Substitutions in a minibinder against a Longispora DUF2017 domain-containing protein

Target sequence: MTFRRKKGKIVANFRPEEIIAIRTILTEVTDLIDDGDRSDPVIGRLFPDIYRDDPVESAELRQYTEDDLKKTKIESVGIVLDTLAEHTTLTYEQADAWLRALNDARLALGIRLGIHDDFDLETEYHKAAGSRATYISLYSYLSYLQDTLIEPLS

Starting binder, 92 residues: SDDEITEEDAADDLDFTPAELEVVREVVDYKKPYMIGITKRSIRRLAKRTVREGRAALAKYPKIYGGASPARRKKMLLKAAQLQAYKALFGA

Modelled complex:
């Protein structure tokens, strides 16, 4: 299940349970973005400020309103959901959408799990019970998946 | 290991000046907080792509960019690369 280049495309194979996991988490991310609850720390993590002190930068920031970024994130998730199959074939543009969507899922899940630079995934996995252990495993899987996607794109 | 650069990565580094490689390091640092769990090698590969994109954007303005001092070009490249990094991470 490793992303690889094939005839100008990027390809991967997924087992049915992997497809279900990816669809489930990305649907949850889309729902969270659509709710738009600004008090949710996930929203702040998905839409950080870029800069703050520059007339040229201010012009650039006006191009990237939160509503526009929200639409782009939903579109990227849509591309993943439309292309995800047991035999997945992506253009380079579709693979970039996958990178963004996977990272959004990891950012959202990471907030829920309390993931930070000093977070020890192995220790926290072994401490965890029930659904928390499952979500830590999902985070690790999504990280592996994104990591393997980066090589054929670079 | 996943922390070591490959011979391919080292050869790819030859496409960058030393100043541009400093910008790559800054872009790696910019991306890291948003990519916990991704290998440093992978983040660095994305950062090099990001700096290439910033460099390509600035190449469209040769009178401004090409005419700037080396220090100013590096600062301009860093800012352009940070914009490209934001676009890549957050879908702008």
């Amino acid at each position: 299940m490793t992303f690889r280049r094939k005839k100008g495309k990027i390809v991967a194979n997924f087992r049915p349970e992997e497809i279900i996991a990816i669809r489930t988490i990305l649907t949850e991310v889309t729902d969270l973005i659509d709710d738009g609850d600004r008090s949710d720390p996930v929203i702040g993590r998905l839409f950080p400020d870029i800069y703050r002190d520059d007339p040229v930068e201010s012009a650039e920031l006006r191009q990237y309103t939160e509503d526009d970024l929200k639409k782009t994130k939903i579109e990227s998730v849509g591309i993943v959901l439309d292309t995800l199959a047991e035999h997945t074939t992506l253009t380079y543009e579709q693979a970039d959408a996958w990178l963004r969507a996977l990272n959004d899922a990891r950012l959202a899940l990471g907030i829920r799990l309390g993931i930070h630079d000093d977070f020890d995934l192995e220790t926290e996995y072994h401490k965890a019970a029930g659904s928390r252990a499952t979500y830590i495993s999902l985070y690790s899987y999504l990280s592996y998946l994104q990591d393997t996607l980066i090589e054929p794109l670079s | 290991s996943d922390d070591e650069i490959t011979e391919e990565d080292a050869a790819d580094d030859l496409d960058f000046t030393p100043a541009e490689l400093e910008v790559v390091r800054e872009v790696v640092d910019y991306k890291k907080p948003y990519m916990i769990g991704i290998t440093k090698r992978s983040i660095r590969r994305l950062a090099k792509r990001t700096v290439r994109e910033g460099r390509a954007a600035l190449a469209k303005y040769p009178k401004i960019y090409g005419g700037a001092s080396p220090a100013r070009r590096k600062k301009m490249l860093l800012k352009a690369a940070q914009l490209q990094a934001y676009k890549a991470l957050f879908g702008a």

The site spans the target's R45–K73 stretch, the helix bearing D96 and N103, and the helix running from Y139 toward the C-terminus. The binder meets it with helices 2, 3 and 5 and the loop around its I36. All structures and binding outcomes here are computed, and none has been measured. Each mutant is made from, and compared with, the best design so far, and every substitution is in the binder.

The first mutant pairs Y34→E with L89→H. Y34, in helix 2, lies against the target's R45, P48 and L107, with a backbone hydrogen bond to N103, while L89 in helix 5 only grazes the target. For this mutant, the predicted strength of binding shrinks sharply. No reliable pose emerges. Replacing a packed ring with a short, charged side chain is a plausible cause, though histidine may share the blame.

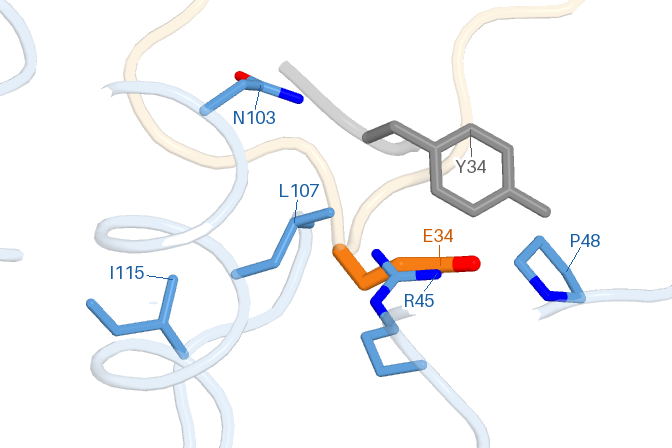
Y34→E, overlaid on the earlier pose near target R45, P48, N103 and L107, with the old side chain gray, the new one orange and target residues blue. Each close-up shows one of several predicted models, with close polar atoms joined by dashes; only those that persist from model to model count as bonds in the text.

Next come T39→S and A88→L. Loop residue T39 hydrogen-bonds to target D147 through backbone and side chain, and A88 in helix 5 skims target R100. Once these are introduced, the modelled interaction persists about unaltered. Serine keeps a hydroxyl for D147, leucine reaches target L99, and the binder's Y30 gains a backbone bond to target R52. Small gains and losses may cancel, and the starting design stays in place.

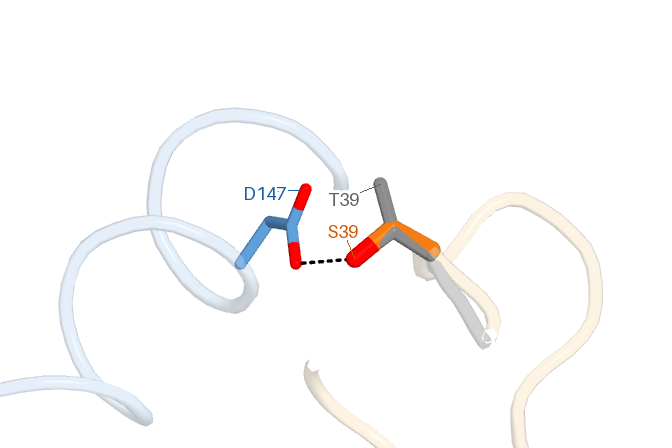
T39→S beside target D147.

Another mutant combines G37→M, R49→K and K87→M. Loop residue G37 sits lightly by target R106 and S143, R49 in helix 3 forms a salt bridge with target D96, and K87 in helix 5 rests on target Y64. This binder is predicted to be far looser than the best design so far. Its placement is uncertain. Methionine may crowd a spot that suits glycine, or the shorter lysine may miss D96.

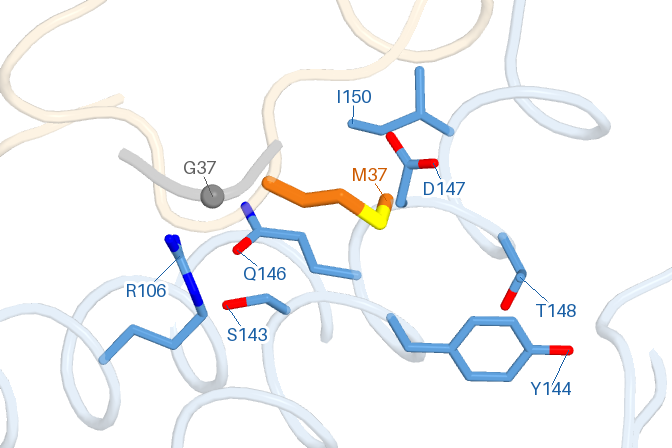
G37→M, overlaid on the earlier pose near target R106, S143, Q146 and D147.

Y34→Q returns to the ring over target P48. With it come L46→E in helix 3, where leucine contacts target I150, and Q82→M in helix 5, where glutamine lies on target Y51. Computed binding strength drops steeply. The complex has no dependable pose. Two hydrophobic contacts turn polar at once, and either could be costly.

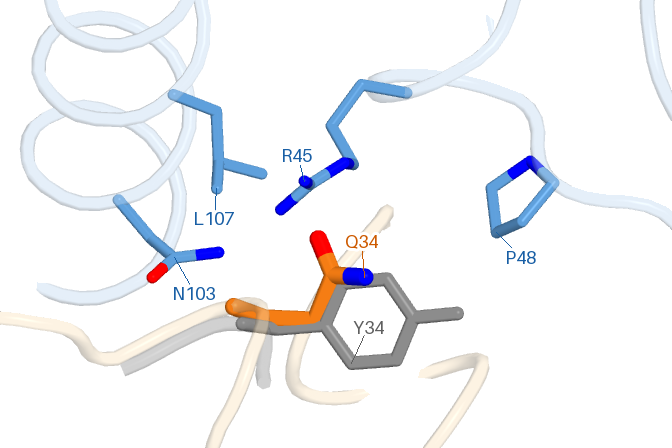
Y34→Q near target R45, P48, N103 and L107.

I36→T, L83→P and F90→M are tried together. I36 nestles against target I115 and H116, and its backbone bonds to R106 and Y139. In helix 5, L83 brushes target I50, while F90 covers target P48 and makes a backbone bond to K73. With these introduced, the predicted interaction weakens greatly. No convincing pose is found. Proline probably disrupts the helix, which obscures what the other substitutions do.

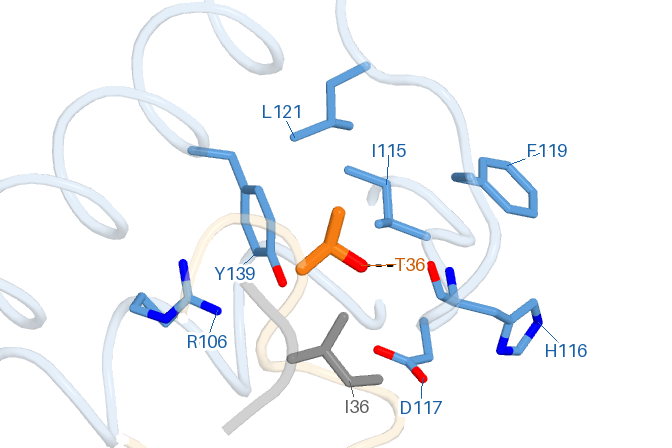
I36→T near target R106, I115, H116 and Y139.

P33→G alters a helix 2 residue whose backbone bonds to target R45, and R49→Y replaces the partner of target D96. This binder is expected to be much looser than the best design so far. Glycine keeps the backbone bond, but tyrosine forms no salt bridge and only skims target L153. The lost charge pair is a likely cost, perhaps with added flexibility from glycine.

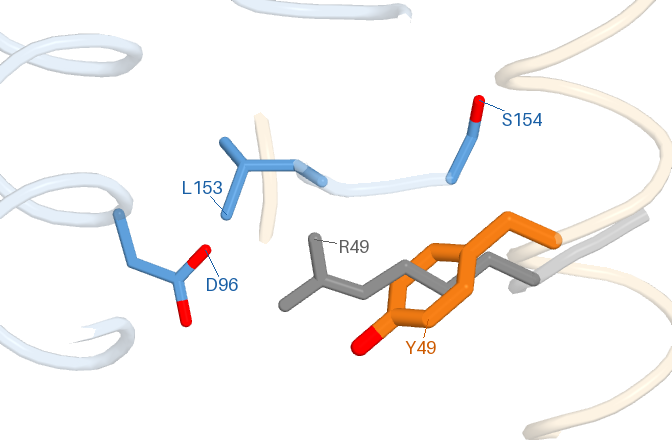
R49→Y with target D96, L153 and S154.

M35→F enlarges a loop residue that lightly touches target N103, R106, Q146 and I150, and R49→K again changes the partner of D96. For this pair, predicted binding strength falls a long way. Phenylalanine settles on target Q146, but lysine misses D96 despite its charge, and the binder's F90 loses its bond to target K73. Arginine's reach and broad guanidinium group may matter, though position 49 has not been changed alone.

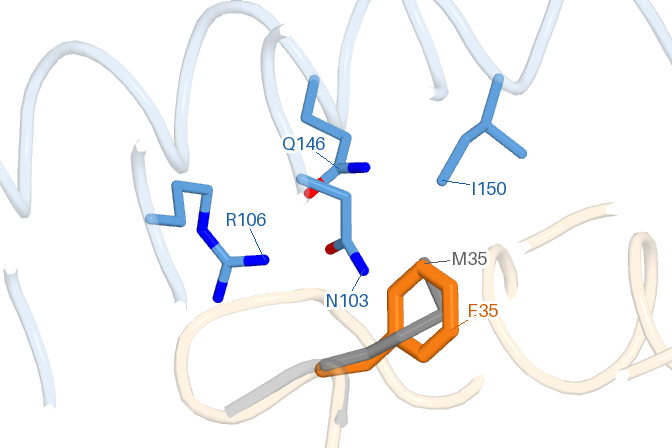
M35→F among target N103, R106, Q146 and I150.

The following mutant carries I38→Y, R45→K and K79→V. Loop residue I38 fits among target R106, S143, Q146 and D147. The binder's R45, in helix 3, pairs with target E151, and its K79, in helix 5, pairs with target D54 and E57. Once these are made, the computed interaction is far weaker. The pose is unresolved. Tyrosine may be too bulky, and valine cannot form salt bridges.

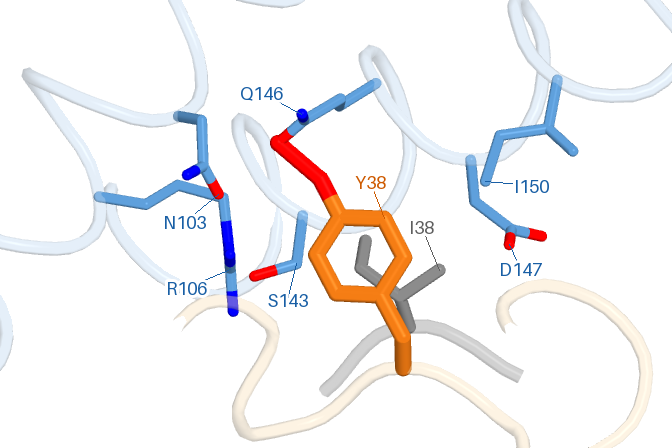
I38→Y near target R106, S143, Q146 and D147.

I38→Q changes the same loop residue, alongside Y86→I. Y86 in helix 5 lies on target P48, I50 and L69 and hydrogen-bonds to the P48 backbone. The prediction is for a far looser binder than the best design so far. No trustworthy pose results. Isoleucine lacks tyrosine's reach and hydroxyl, and position 38 may need a compact nonpolar group, which neither glutamine nor tyrosine supplies.

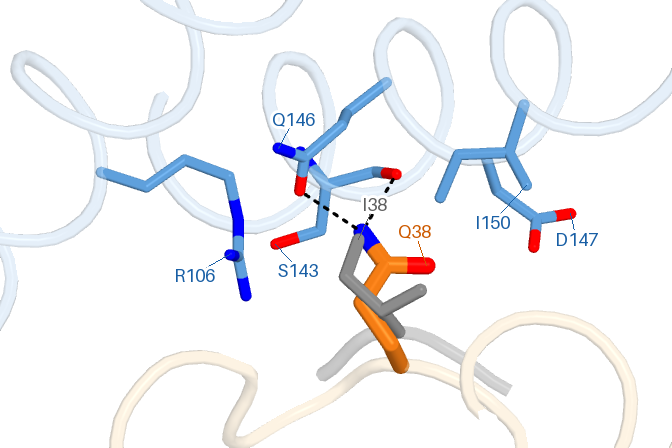
I38→Q near target R106, S143, Q146 and D147.

I36→V trims the side chain on target I115 and H116, and L46→M lengthens the one on target I150. For this mutant, modelled binding strength shrinks. Valine preserves the isoleucine's contacts and methionine adds target L99, but the binder's R45 loses its salt bridge to target E151. That loss may explain the decline, and it shows how conservative substitutions can disturb a neighbour.

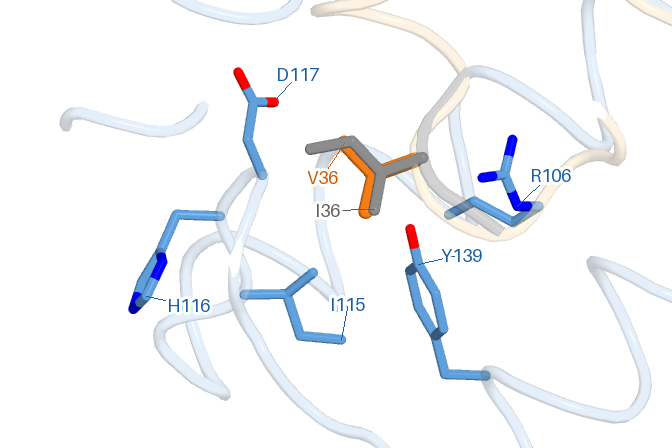
I36→V beside target R106, I115, H116 and Y139.

T39→S and A88→L, by target D147 and R100, now return with A92→F, at the binder's C-terminus, where alanine touches target Y64. Once all three are introduced, the predicted interaction strengthens. Phenylalanine spreads over target I50, T65, D68 and L69, leucine contacts target D96 and L99, and serine still bonds to D147. Since the other two substitutions were neutral together, the gain points to F92, probably because its ring covers nonpolar surface that alanine cannot reach. All three are carried forward.

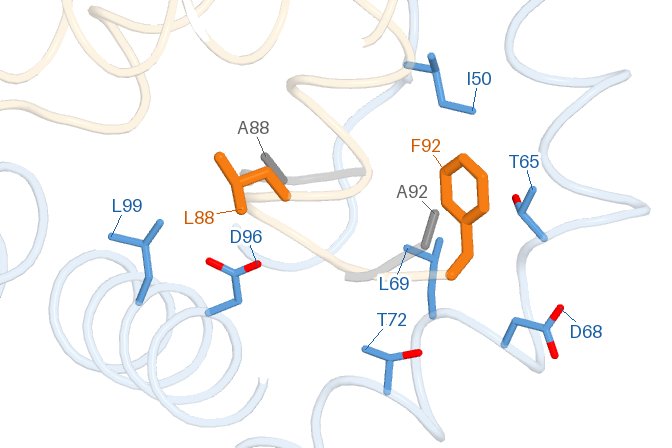
A92→F and A88→L with target I50, T65, D68, L69, D96 and L99.

On this new background come S42→K and L83→F. S42 in helix 3 hydrogen-bonds to target D147 and touches I150, and L83 now rests on target I50. This binder is predicted to be far looser than the best design so far. Lysine does form a salt bridge with D147, but phenylalanine finds no steady contact, the binder's Y30 loses its bonds to target I50 and R52, and its I36 leaves target I115. The larger side chains may push the binder out of register.

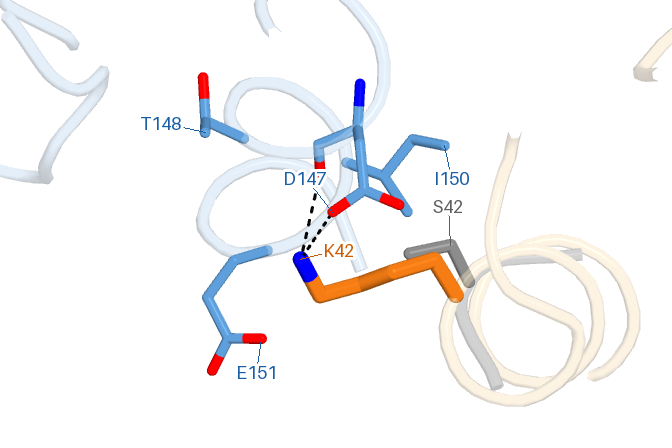
S42→K beside target D147, I150 and E151.

Q82→R, L89→F and F90→L all lie in helix 5. Q82 rests on target Y51, L89 grazes target N103, and F90 sits against target L46, P48 and L107. For this trio, computed binding strength decreases. Arginine pairs with target E57 and the new phenylalanine meets L99 and N103, but leucine at 90 holds only L69. The binder's Y34 leaves target P48, and its Y30 loses its bonds. The new contacts apparently cannot repay the lost packing around P48.

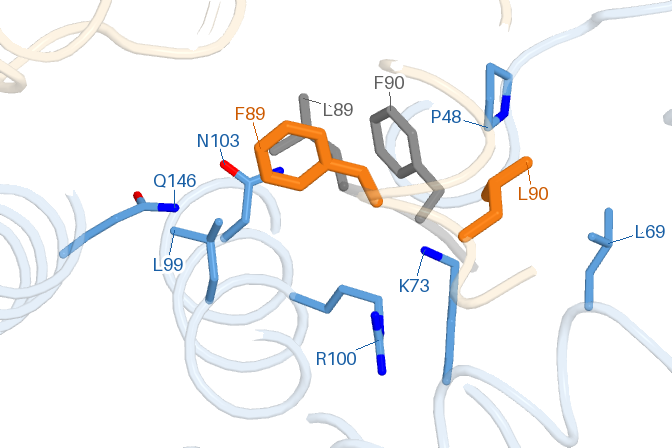
F90→L and L89→F with target P48, L69, L99 and N103.

I5→L, in the N-terminal loop, and K31→L, in helix 2, change residues with no steady target contact. Once they are introduced, the modelled interaction strengthens. Neither leucine holds the target, while the binder's L89 gains contact with target N103 and its L88 loses D96. These contacts do not explain the gain, which might come from the binder's own fold. Both substitutions are kept, with no way to divide the credit.

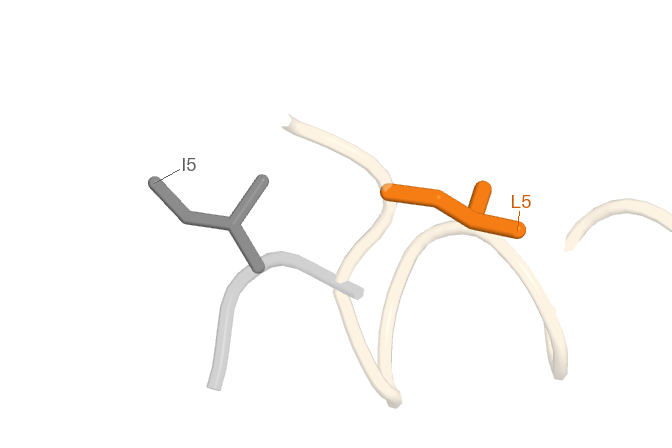
I5→L, with the old binder overlaid on the new pose and no target residue close enough to draw.

L89→A and F90→I shrink the side chains on target N103 and on target L46, P48 and L107, respectively. This binder is expected to be much looser than the best design so far. Alanine makes a backbone bond to N103, but isoleucine retains only P48, and the binder's F92 loses target D68. As with methionine and leucine at 90, the missing ring is a likely cause, though never tested alone.

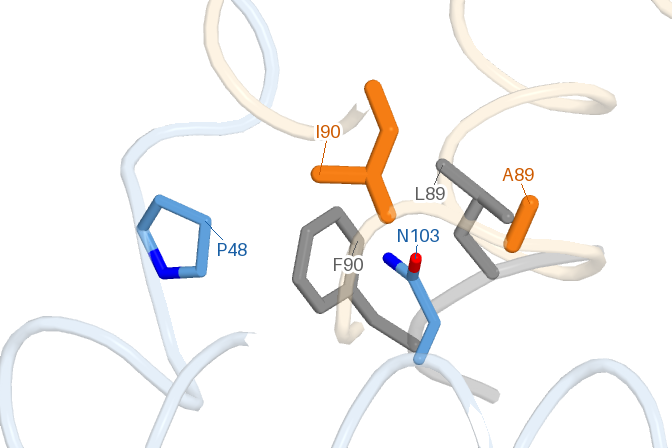
F90→I and L89→A near target P48 and N103, with the old binder overlaid on the new pose.

The best design overall carries I5→L, K31→L, T39→S, A88→L and A92→F. It is predicted to bind far better than the start, with a confidently modelled interface.

Final sequence: SDDELTEEDAADDLDFTPAELEVVREVVDYLKPYMIGISKRSIRRLAKRTVREGRAALAKYPKIYGGASPARRKKMLLKAAQLQAYKLLFGF

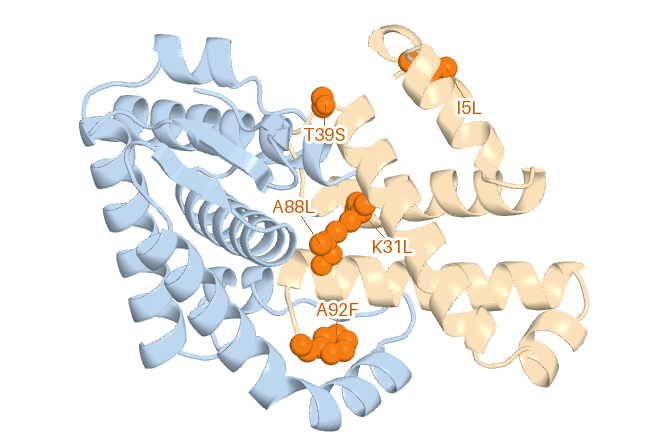
The final complex, with the target pale blue, the binder pale orange and side chains that differ from the start as orange spheres.

The predictions favor aromatic rings at binder positions 34, 86, 90 and 92, covering the target's nonpolar surface around P48, I50 and L69. The evidence is clearest for F92, while the others rest on mutants with several substitutions. They also favor isoleucine at 36 and 38, against target I115 and Q146, and leucine at 46 and 83, against target I150 and I50. Among polar contacts, they favor small hydroxyl side chains at 39 and 42 for target D147, arginines at 45 and 49 for target E151 and D96, and lysine at 79 for target E57. They argue against replacing the rings with smaller or polar groups, adding bulk at 37, 38 or 42, putting proline in helix 5, and treating lysine as a stand-in for arginine. A new salt bridge is not expected to help if existing packing is lost along the way.